Designing a minibinder for a tapeworm TPR protein

A helical tyrosine, offering both an aromatic ring and a hydroxyl group, is the landmark of this site on a TPR_REGION domain-containing protein from Eucestoda.

Target sequence: MQIGLNHYINFQRGRIFEATGRLDEAKAMYESAISINPSHVKSLYGLASTLKQSEQYILAEQALRDALAIDSTNSRVWRLLGEVLSSAETSNDPASKAIATTALLSAIELEQTEPLESFYTLRLGVYCS

Starting 63-residue minibinder: MTIRERIREYVREAAKPPDDREDFFNAAFRRIVRDVRASGGDADELLERLDIFAEVAEEELAQ

This is the structural model for those sequences.
């Protein structure tokens, strides 16, 4: 039986591809993980991070809003959403900037109450020298 | 000990708790990453060992 493992394995493949700059492959792996487990917030986050790096901001925003629909208390998801909305350089829309600010403020507020456990321990230390 | 036998040991250690959460697999995967770094391996080596991990974990969970 592979159902409980398949999204985890594809998620980790996505992280490895993302950390080495293989963004198309990372995207495919995160999408496969989400296809297996649509509620896997870490894979939705990874997909959004990959899409942001590829400057596909509309798709990144969609993935983050899907993640927030699952867990609206995740400060990392709110922070990335704020960054994605701020990074949409082709948009000079004041409403979009206000939403980005609100997302960043939500992240700051949640970070004041978060457990100390690292959501992204592997992201920072494993593949960067 | 072969790479596959070492990964099986990591999977068995991670699977001891009755809880089937990602935390079990994170512990095994972290050890695999450590081993690849210690051997001077690259991301392709890590991907290969991840494939072995998936096979071994499936075998162990099927018991």
């Amino acid at each position: 039986m592979q159902i409980g493992l398949n999204h985890y394995i594809n998620f980790q493949r996505g992280r490895i591809f993302e950390a080495t700059g293989r963004l198309d492959e990372a995207k495919a792996m995160y999408e496969s993980a989400i296809s297996i487990n649509p509620s896997h917030v870490k894979s939705l986050y990874g997909l959004a991070s990959t899409l942001k790096q590829s400057e596909q901001y509309i798709l990144a925003e969609q993935a983050l809003r899907d993640a927030l629909a699952i867990d609206s208390t995740n400060s990392r998801v709110w922070r990335l959403l704020g960054e994605v909305l701020s990074s949409a350089e082709t948009s000079n829309d004041p409403a979009s900037k206000a939403i980005a600010t609100t997302a960043l403020l939500s992240a700051i507020e949640l970070e004041q109450t978060e457990p100390l456990e690292s959501f992204y321990t592997l992201r920072l230390g494993v593949y960067c020298s | 000990m072969t790479i596959r036998e070492r990964i099986r040991e990591y999977v068995r250690e991670a699977a001891k708790p009755p809880d089937d959460r990602e935390d079990f697999f994170n512990a095994a995967f972290r050890r695999i990453v450590r081993d690849v770094r210690a051997s001077g391996g690259d991301a392709d080596e890590l991907l290969e060992r991840l494939d072995i991990f998936a096979e071994v974990a499936e075998e162990e969970l099927a018991q």

All structures and outcomes here are computed by comparing predicted interfaces; none is measured.

At the start, the binder's second helix surrounds that tyrosine, target Tyr8, with Glu22, Phe25 and Asn26, while its Phe29 meets target Gln12. The third helix lies along target Leu5, Ile9, Arg13, Ile16 and Phe17. Each design is made from the best so far, called the current lead.

1. Q: Would methionine in place of Glu22, with arginine in place of Ala54, likely compromise the binder's hold? A: Yes, the predicted hold is weaker, and the starting design stays. Glu22 contacts target Tyr8, hydrogen-bonds to His40 and pairs with Lys42, while Ala54 rests on target Ile9. The variant has no reliable placement. Either the lost charge or the added bulk could be responsible.

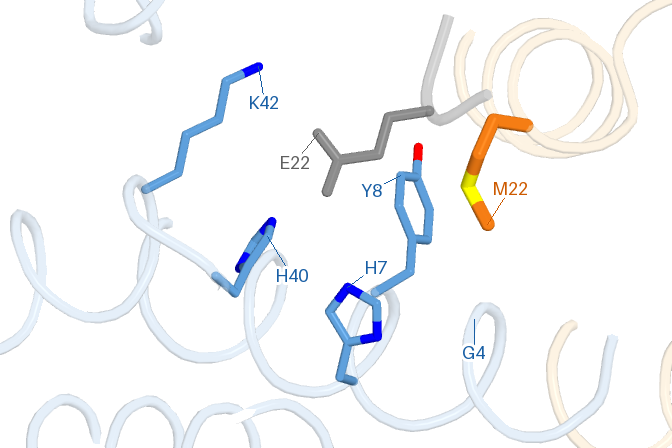
Methionine (orange) in place of Glu22 (gray), with target Tyr8, His40 and Lys42 (blue). Each close-up shows one of several predicted models, with close polar atoms joined by dashes; a bond that most other predictions lack is treated as absent in the text.

2. Q: How should phenylalanine in place of Val33, with glutamate in place of Leu50, rank against the current lead? A: Below it in predicted binding. Val33 only grazes target Tyr127, but Leu50 nestles among target Ile9, Gln12 and Arg13. Burying a charge there may be why no clear arrangement emerges, although the phenylalanine could contribute.

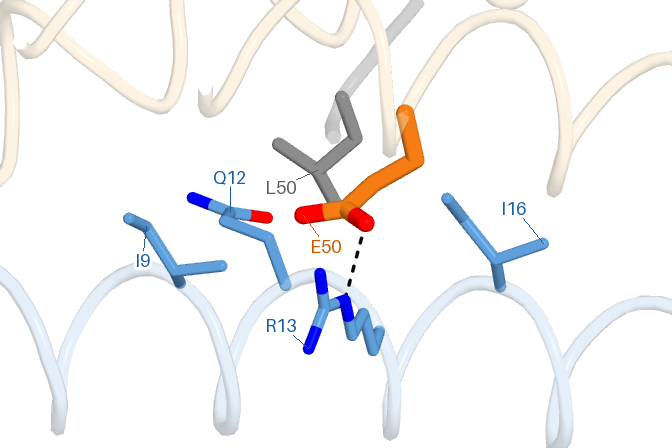
Glutamate in place of Leu50, with target Ile9, Gln12, Arg13 and Ile16.

3. Q: Does asparagine in place of Glu22, with tyrosine in place of Leu47, weaken or strengthen the grip? A: It greatly weakens the predicted grip, leaving the binder's position uncertain. Leu47 fits against target Arg13, Ile16 and Phe17, where tyrosine may be too large, and neutral asparagine cannot reproduce the salt bridge to target Lys42. Their effects cannot be separated.

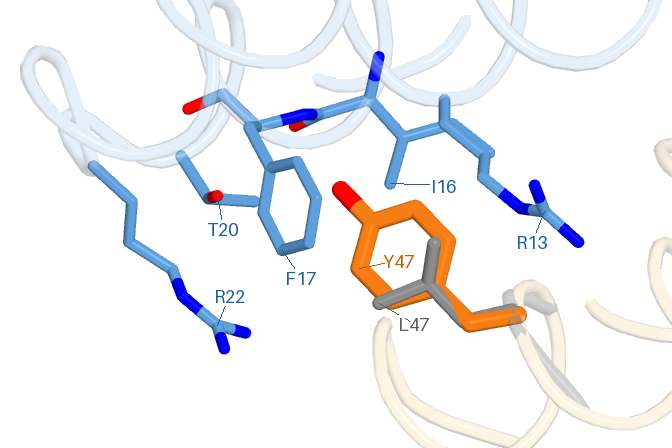
Tyrosine in place of Leu47, overlaid on the earlier pose, with target Arg13, Ile16 and Phe17.

4. Q: Would aspartate in place of Asn26, with alanine in place of Leu61, likely compromise the hold? A: Unlikely; the hold is predicted to tighten, and both substitutions enter the current lead. Aspartate keeps asparagine's packing and hydrogen bonds with target Tyr8, alanine gives up a faint contact with target Leu5, and the binder shifts. A negative charge near target Lys42 plausibly helps, but neither substitution is tested alone.

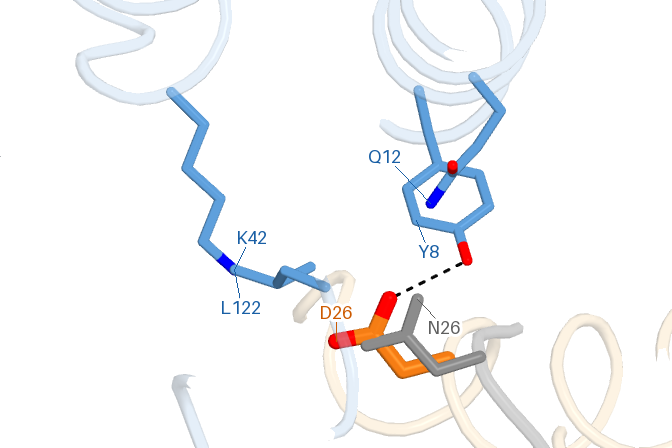
Aspartate in place of Asn26, with target Tyr8, Gln12 and Lys42.

5. Q: Where should methionine in place of Leu50, with leucine in place of Ala57, rank? A: About level in predicted binding, so the current lead stays. Position 50 keeps target Gln12 but trades Ile9 and Arg13 for Ile16. Position 57 keeps target Leu5 and gains Ile9. Both side chains remain nonpolar, so each may be tolerated, or a gain may offset a loss.

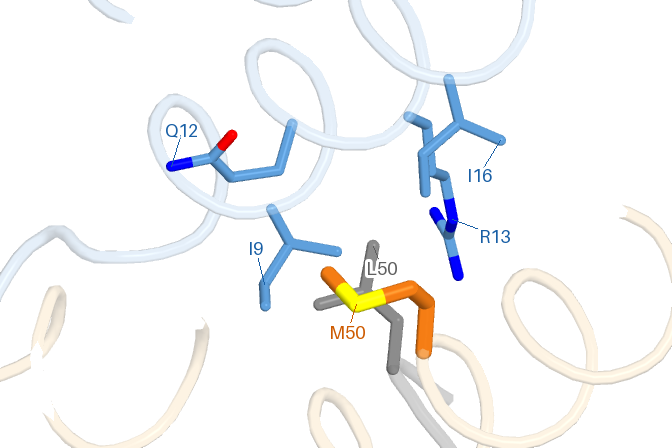
Methionine in place of Leu50, with target Ile9, Gln12, Arg13 and Ile16.

6. Q: Does asparagine in place of Leu50 weaken or strengthen the grip? A: It weakens the modelled grip severely. Leucine's seat on target Ile9, Gln12 and Arg13 gives way to an unresolved interface. Asparagine is close to leucine in size but polar, which suggests that this spot needs a hydrophobic group to cover the isoleucine and its neighbours' carbon stems.

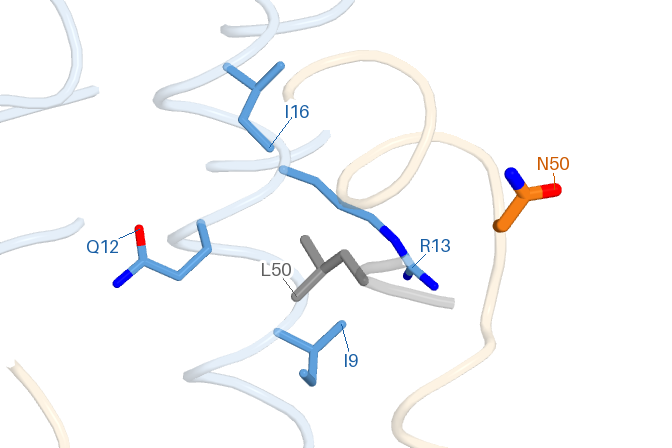
Asparagine in place of Leu50, overlaid on the earlier pose, with target Ile9, Gln12 and Arg13.

7. Q: Would serine in place of Arg30 likely compromise the hold? A: Unlikely; the predicted hold stays about the same, and the current lead keeps arginine. Neither side chain engages the target consistently from this spot on the second helix, so shortening it probably costs little.

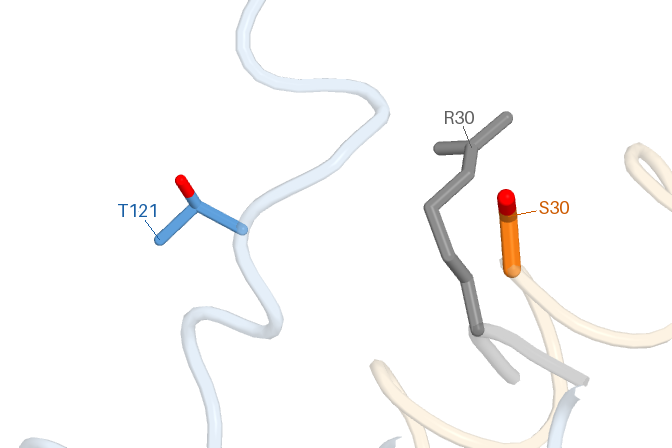
Serine in place of Arg30, with target Thr121.

8. Q: How should lysine in place of Glu22, with glutamine in place of Phe29, rank? A: Far below the current lead in predicted binding, with no dependable placement. Lysine brings a positive charge to where glutamate pairs with target Lys42, and glutamine removes the ring lying on target Gln12. Repulsion, lost packing or both could explain the drop.

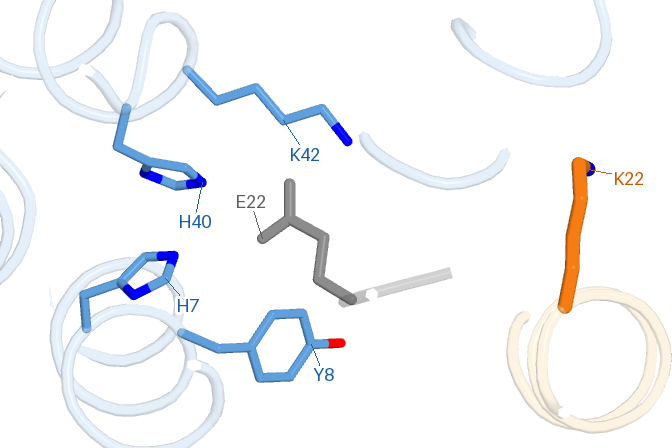
Lysine in place of Glu22, overlaid on the earlier pose, with target Tyr8, His40 and Lys42.

9. Q: Does histidine in place of Leu50 loosen or tighten the grip? A: It loosens the computed grip sharply, and the binder finds no definite position. A flat, polar ring seems a poor match for leucine's space among target Ile9, Gln12 and Arg13, reinforcing the lesson from asparagine.

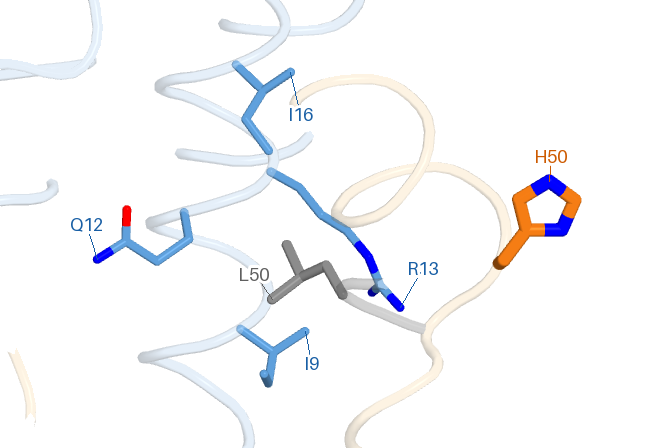
Histidine in place of Leu50, overlaid on the earlier pose, with target Ile9, Gln12 and Arg13.

10. Q: Would leucine in place of Pro17, with valine in place of Ile32, likely compromise the hold? A: Unlikely; a tighter hold is predicted, and both are carried into the current lead. Position 17 lies in a loop and position 32 in the second helix. Neither has a lasting target contact before or after, so the contacts do not explain the gain.

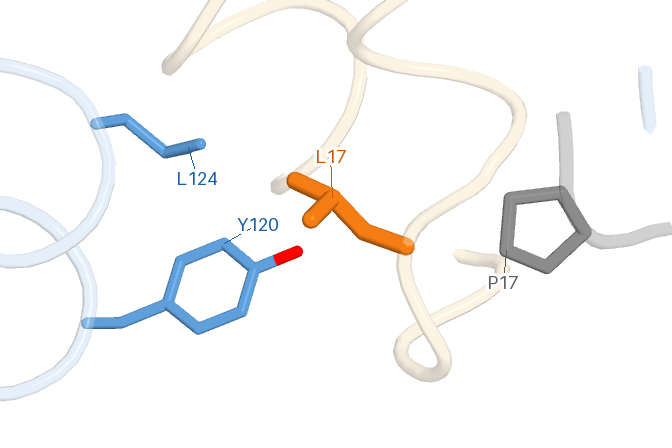
Leucine in place of Pro17, the old binder overlaid on the new pose, with target Tyr120 and Leu124.

11. Q: Where should leucine in place of Glu22, with alanine in place of Leu47, rank? A: Far below the current lead in expected binding. Leucine cannot make glutamate's polar bonds to target His40 and Lys42, and alanine is probably too short to cover target Ile16 and Phe17 as Leu47 does. The complex is poorly defined, and either loss could matter.

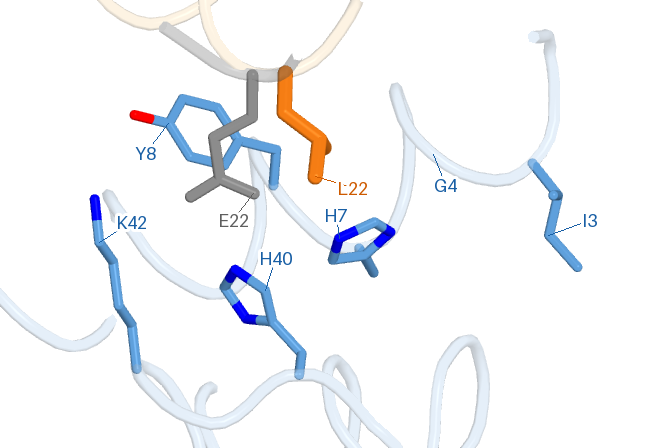
Leucine in place of Glu22, with target Tyr8, His40 and Lys42.

12. Q: Does glutamate in place of Phe29 weaken or strengthen the grip? A: It greatly weakens the predicted grip, and no trustworthy arrangement remains. Phenylalanine lays a broad face against target Gln12, which a flexible, charged side chain presumably cannot imitate. Even a polar target residue can serve as a packing surface.

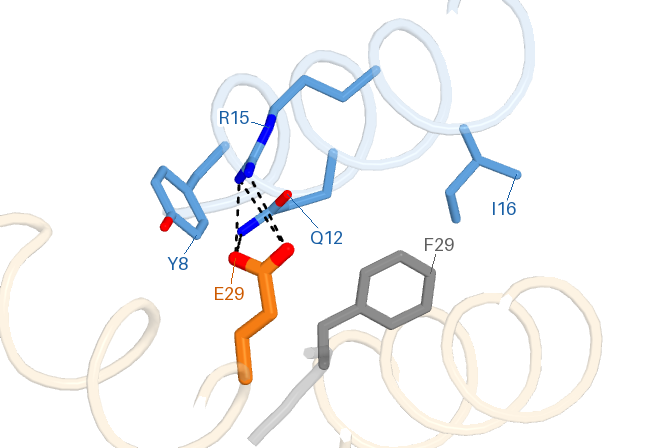
Glutamate in place of Phe29, with target Tyr8, Gln12, Arg15 and Ile16.

13. Q: Would tryptophan in place of Asp26, with serine in place of Arg37, likely compromise the hold? A: Yes, and the predicted loss is large. In the current lead, Asp26 hydrogen-bonds to target Tyr8 and Gln12, and Arg37 leans on target Tyr127. The variant cannot be placed reliably. Tryptophan may crowd out the polar bonds, though serine's share is unknown.

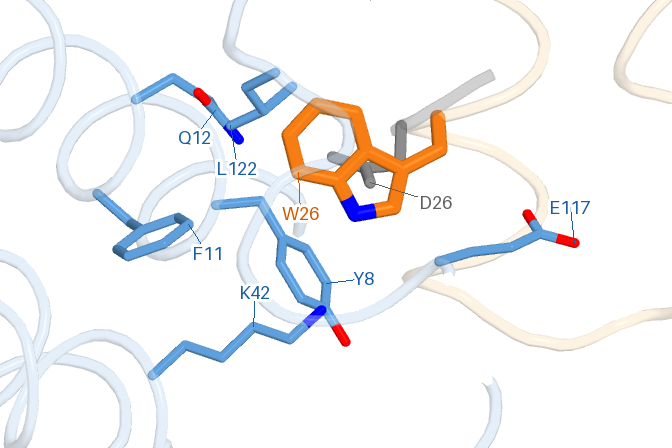
Tryptophan in place of Asp26, with target Tyr8, Gln12 and Lys42.

14. Q: How should alanine in place of Arg34 rank? A: Roughly level in predicted binding, so it is not kept. Neither residue makes a persistent target contact from this second-helix position. Elsewhere, binder Leu46 picks up target Leu124, with no evident benefit.

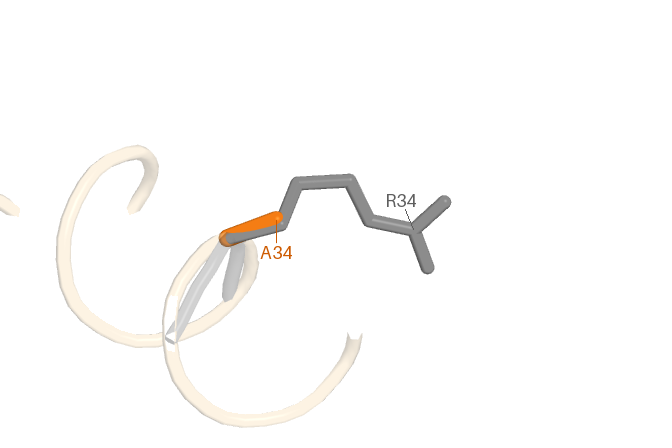
Alanine in place of Arg34, the old binder overlaid on the new pose, with no target residue near enough to draw.

15. Q: Does histidine in place of Arg30, with aspartate in place of Arg37, weaken or strengthen the grip? A: Neither; the modelled grip is essentially unchanged, and the current lead stays. Position 30 goes from brushing target Glu117 and Thr121 to resting on Phe119, and position 37 exchanges target Tyr127 for a salt bridge with Arg123. The binder shifts, and its Arg34 also reaches target Phe119. These new contacts bring no net advantage.

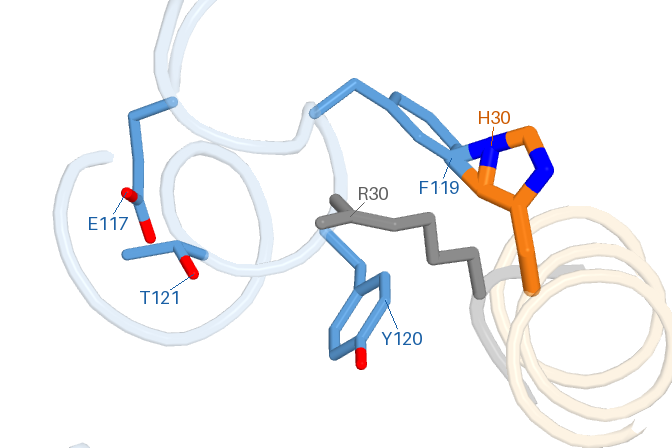
Histidine in place of Arg30, with target Glu117, Phe119 and Thr121.

16. Q: Would glycine in place of Ala54 likely compromise the hold? A: Unlikely; the computed hold tightens, and glycine joins the current lead. Alanine sits against target Ile9, whereas glycine only skims Leu5 and Ile9. Removing the methyl group might let the third helix settle more comfortably, but glycine usually destabilizes helices, and the contacts leave the cause open.

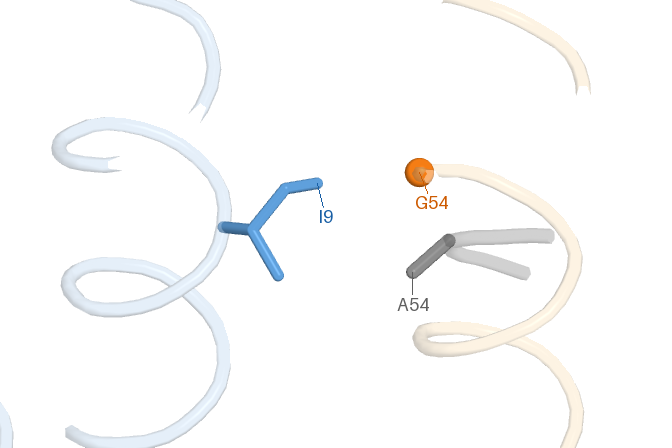
Glycine in place of Ala54, with target Ile9.

17. Q: Where should phenylalanine in place of Arg30 rank? A: Far below the current lead in predicted binding. Arginine has no stable partner on the target, while phenylalanine reaches target Leu124, so the contacts do not account for the loss. Since designs with serine or histidine here hold level, a large hydrophobic ring may favor a less suitable fit.

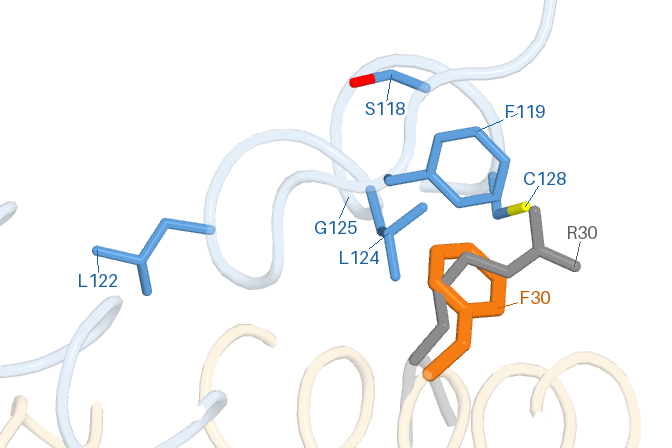
Phenylalanine in place of Arg30, with target Phe119, Leu122 and Leu124.

18. Q: Does glutamine in place of Phe24, with serine in place of Arg30, loosen or tighten the grip? A: Neither; the expected grip is much the same, and the pair is not kept. Both positions lack regular target contacts before and after, yet the binder moves. Its Phe25 gains target Ile9 and Gln12, and its Ala61 gains target Gln2. Meanwhile, Glu22 loses its packing against target His40, and Phe25 and Asp26 lose backbone hydrogen bonds with target Tyr8. These changes may cancel.

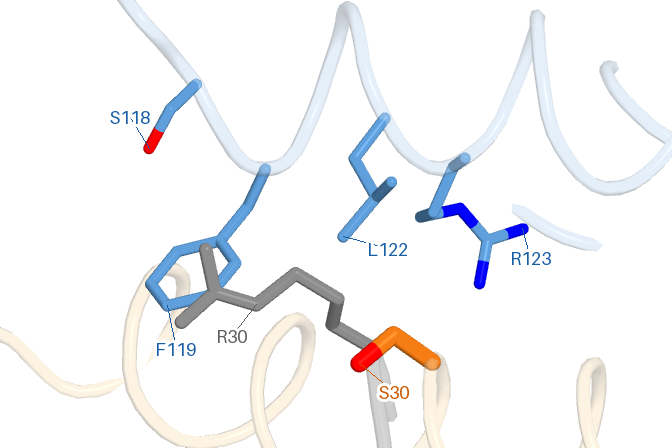
Serine in place of Arg30, with target Phe119, Leu122 and Arg123.

19. Q: Would threonine in place of Asp19 likely compromise the hold? A: Yes, a weaker hold is predicted, so aspartate stays. Neither residue keeps in touch with the target from this loop. An effect on the loop's shape is possible, but the contacts offer no explanation.

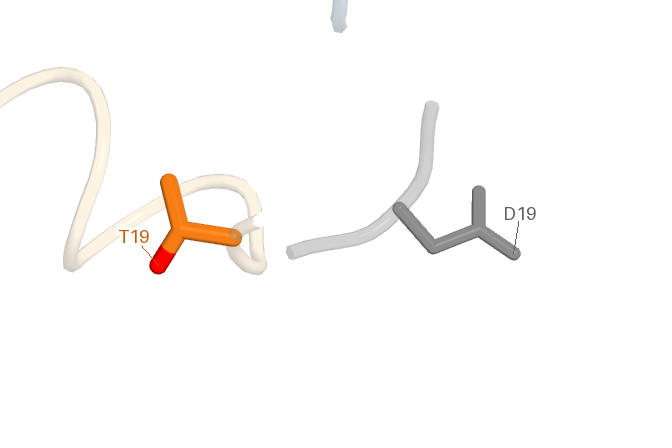
Threonine in place of Asp19, the old binder overlaid on the new pose, with no target residue near enough to draw.

The best overall is design 16, with far better predicted binding than the start and a confidently modelled interface. It carries Leu17, Asp26, Val32, Gly54 and Ala61.

Final sequence: MTIRERIREYVREAAKLPDDREDFFDAAFRRVVRDVRASGGDADELLERLDIFGEVAEEEAAQ

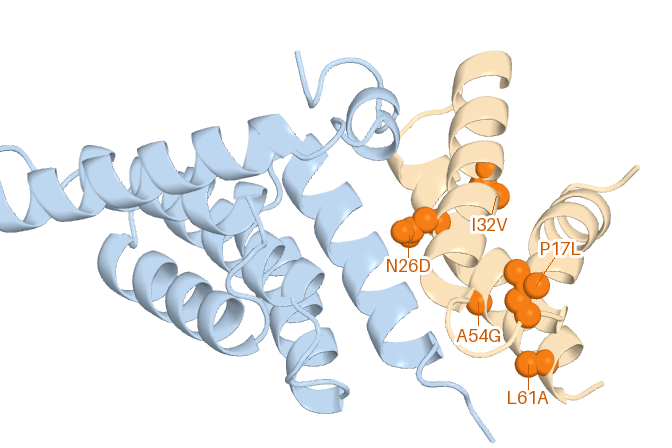
The final complex, with the target pale blue, the binder pale orange and side chains that differ from the start as orange spheres.

On the binder's second helix, the predictions favor acidic side chains at positions 22 and 26. In the final design both contact target Tyr8 and form salt bridges with Lys42, and Glu22 also hydrogen-bonds to target His40. Every design replacing either acid fares worse, though always alongside another substitution. Aromatic rings complete this side, with Phe25 on target Leu5 and Tyr8, and Phe29 on target Gln12.

On the third helix, they favor medium-sized nonpolar side chains: Leu50 among target Ile9, Gln12 and Arg13, and, on less direct evidence, Leu47 against target Arg13, Ile16 and Phe17. Binder Leu46, Phe53 and Ala57 extend this surface, and glycine is preferred to alanine at 54. Binder Asp44 and Asp51 pair with target Arg22 and Arg13, respectively, though neither is varied.

The predictions argue against polar residues at binder position 50, glutamate at 29, phenylalanine at 30 and threonine at 19. They favor preserving the acidic pair around target Tyr8 and the neighbouring hydrophobic packing over adding contacts with the target's C-terminal stretch.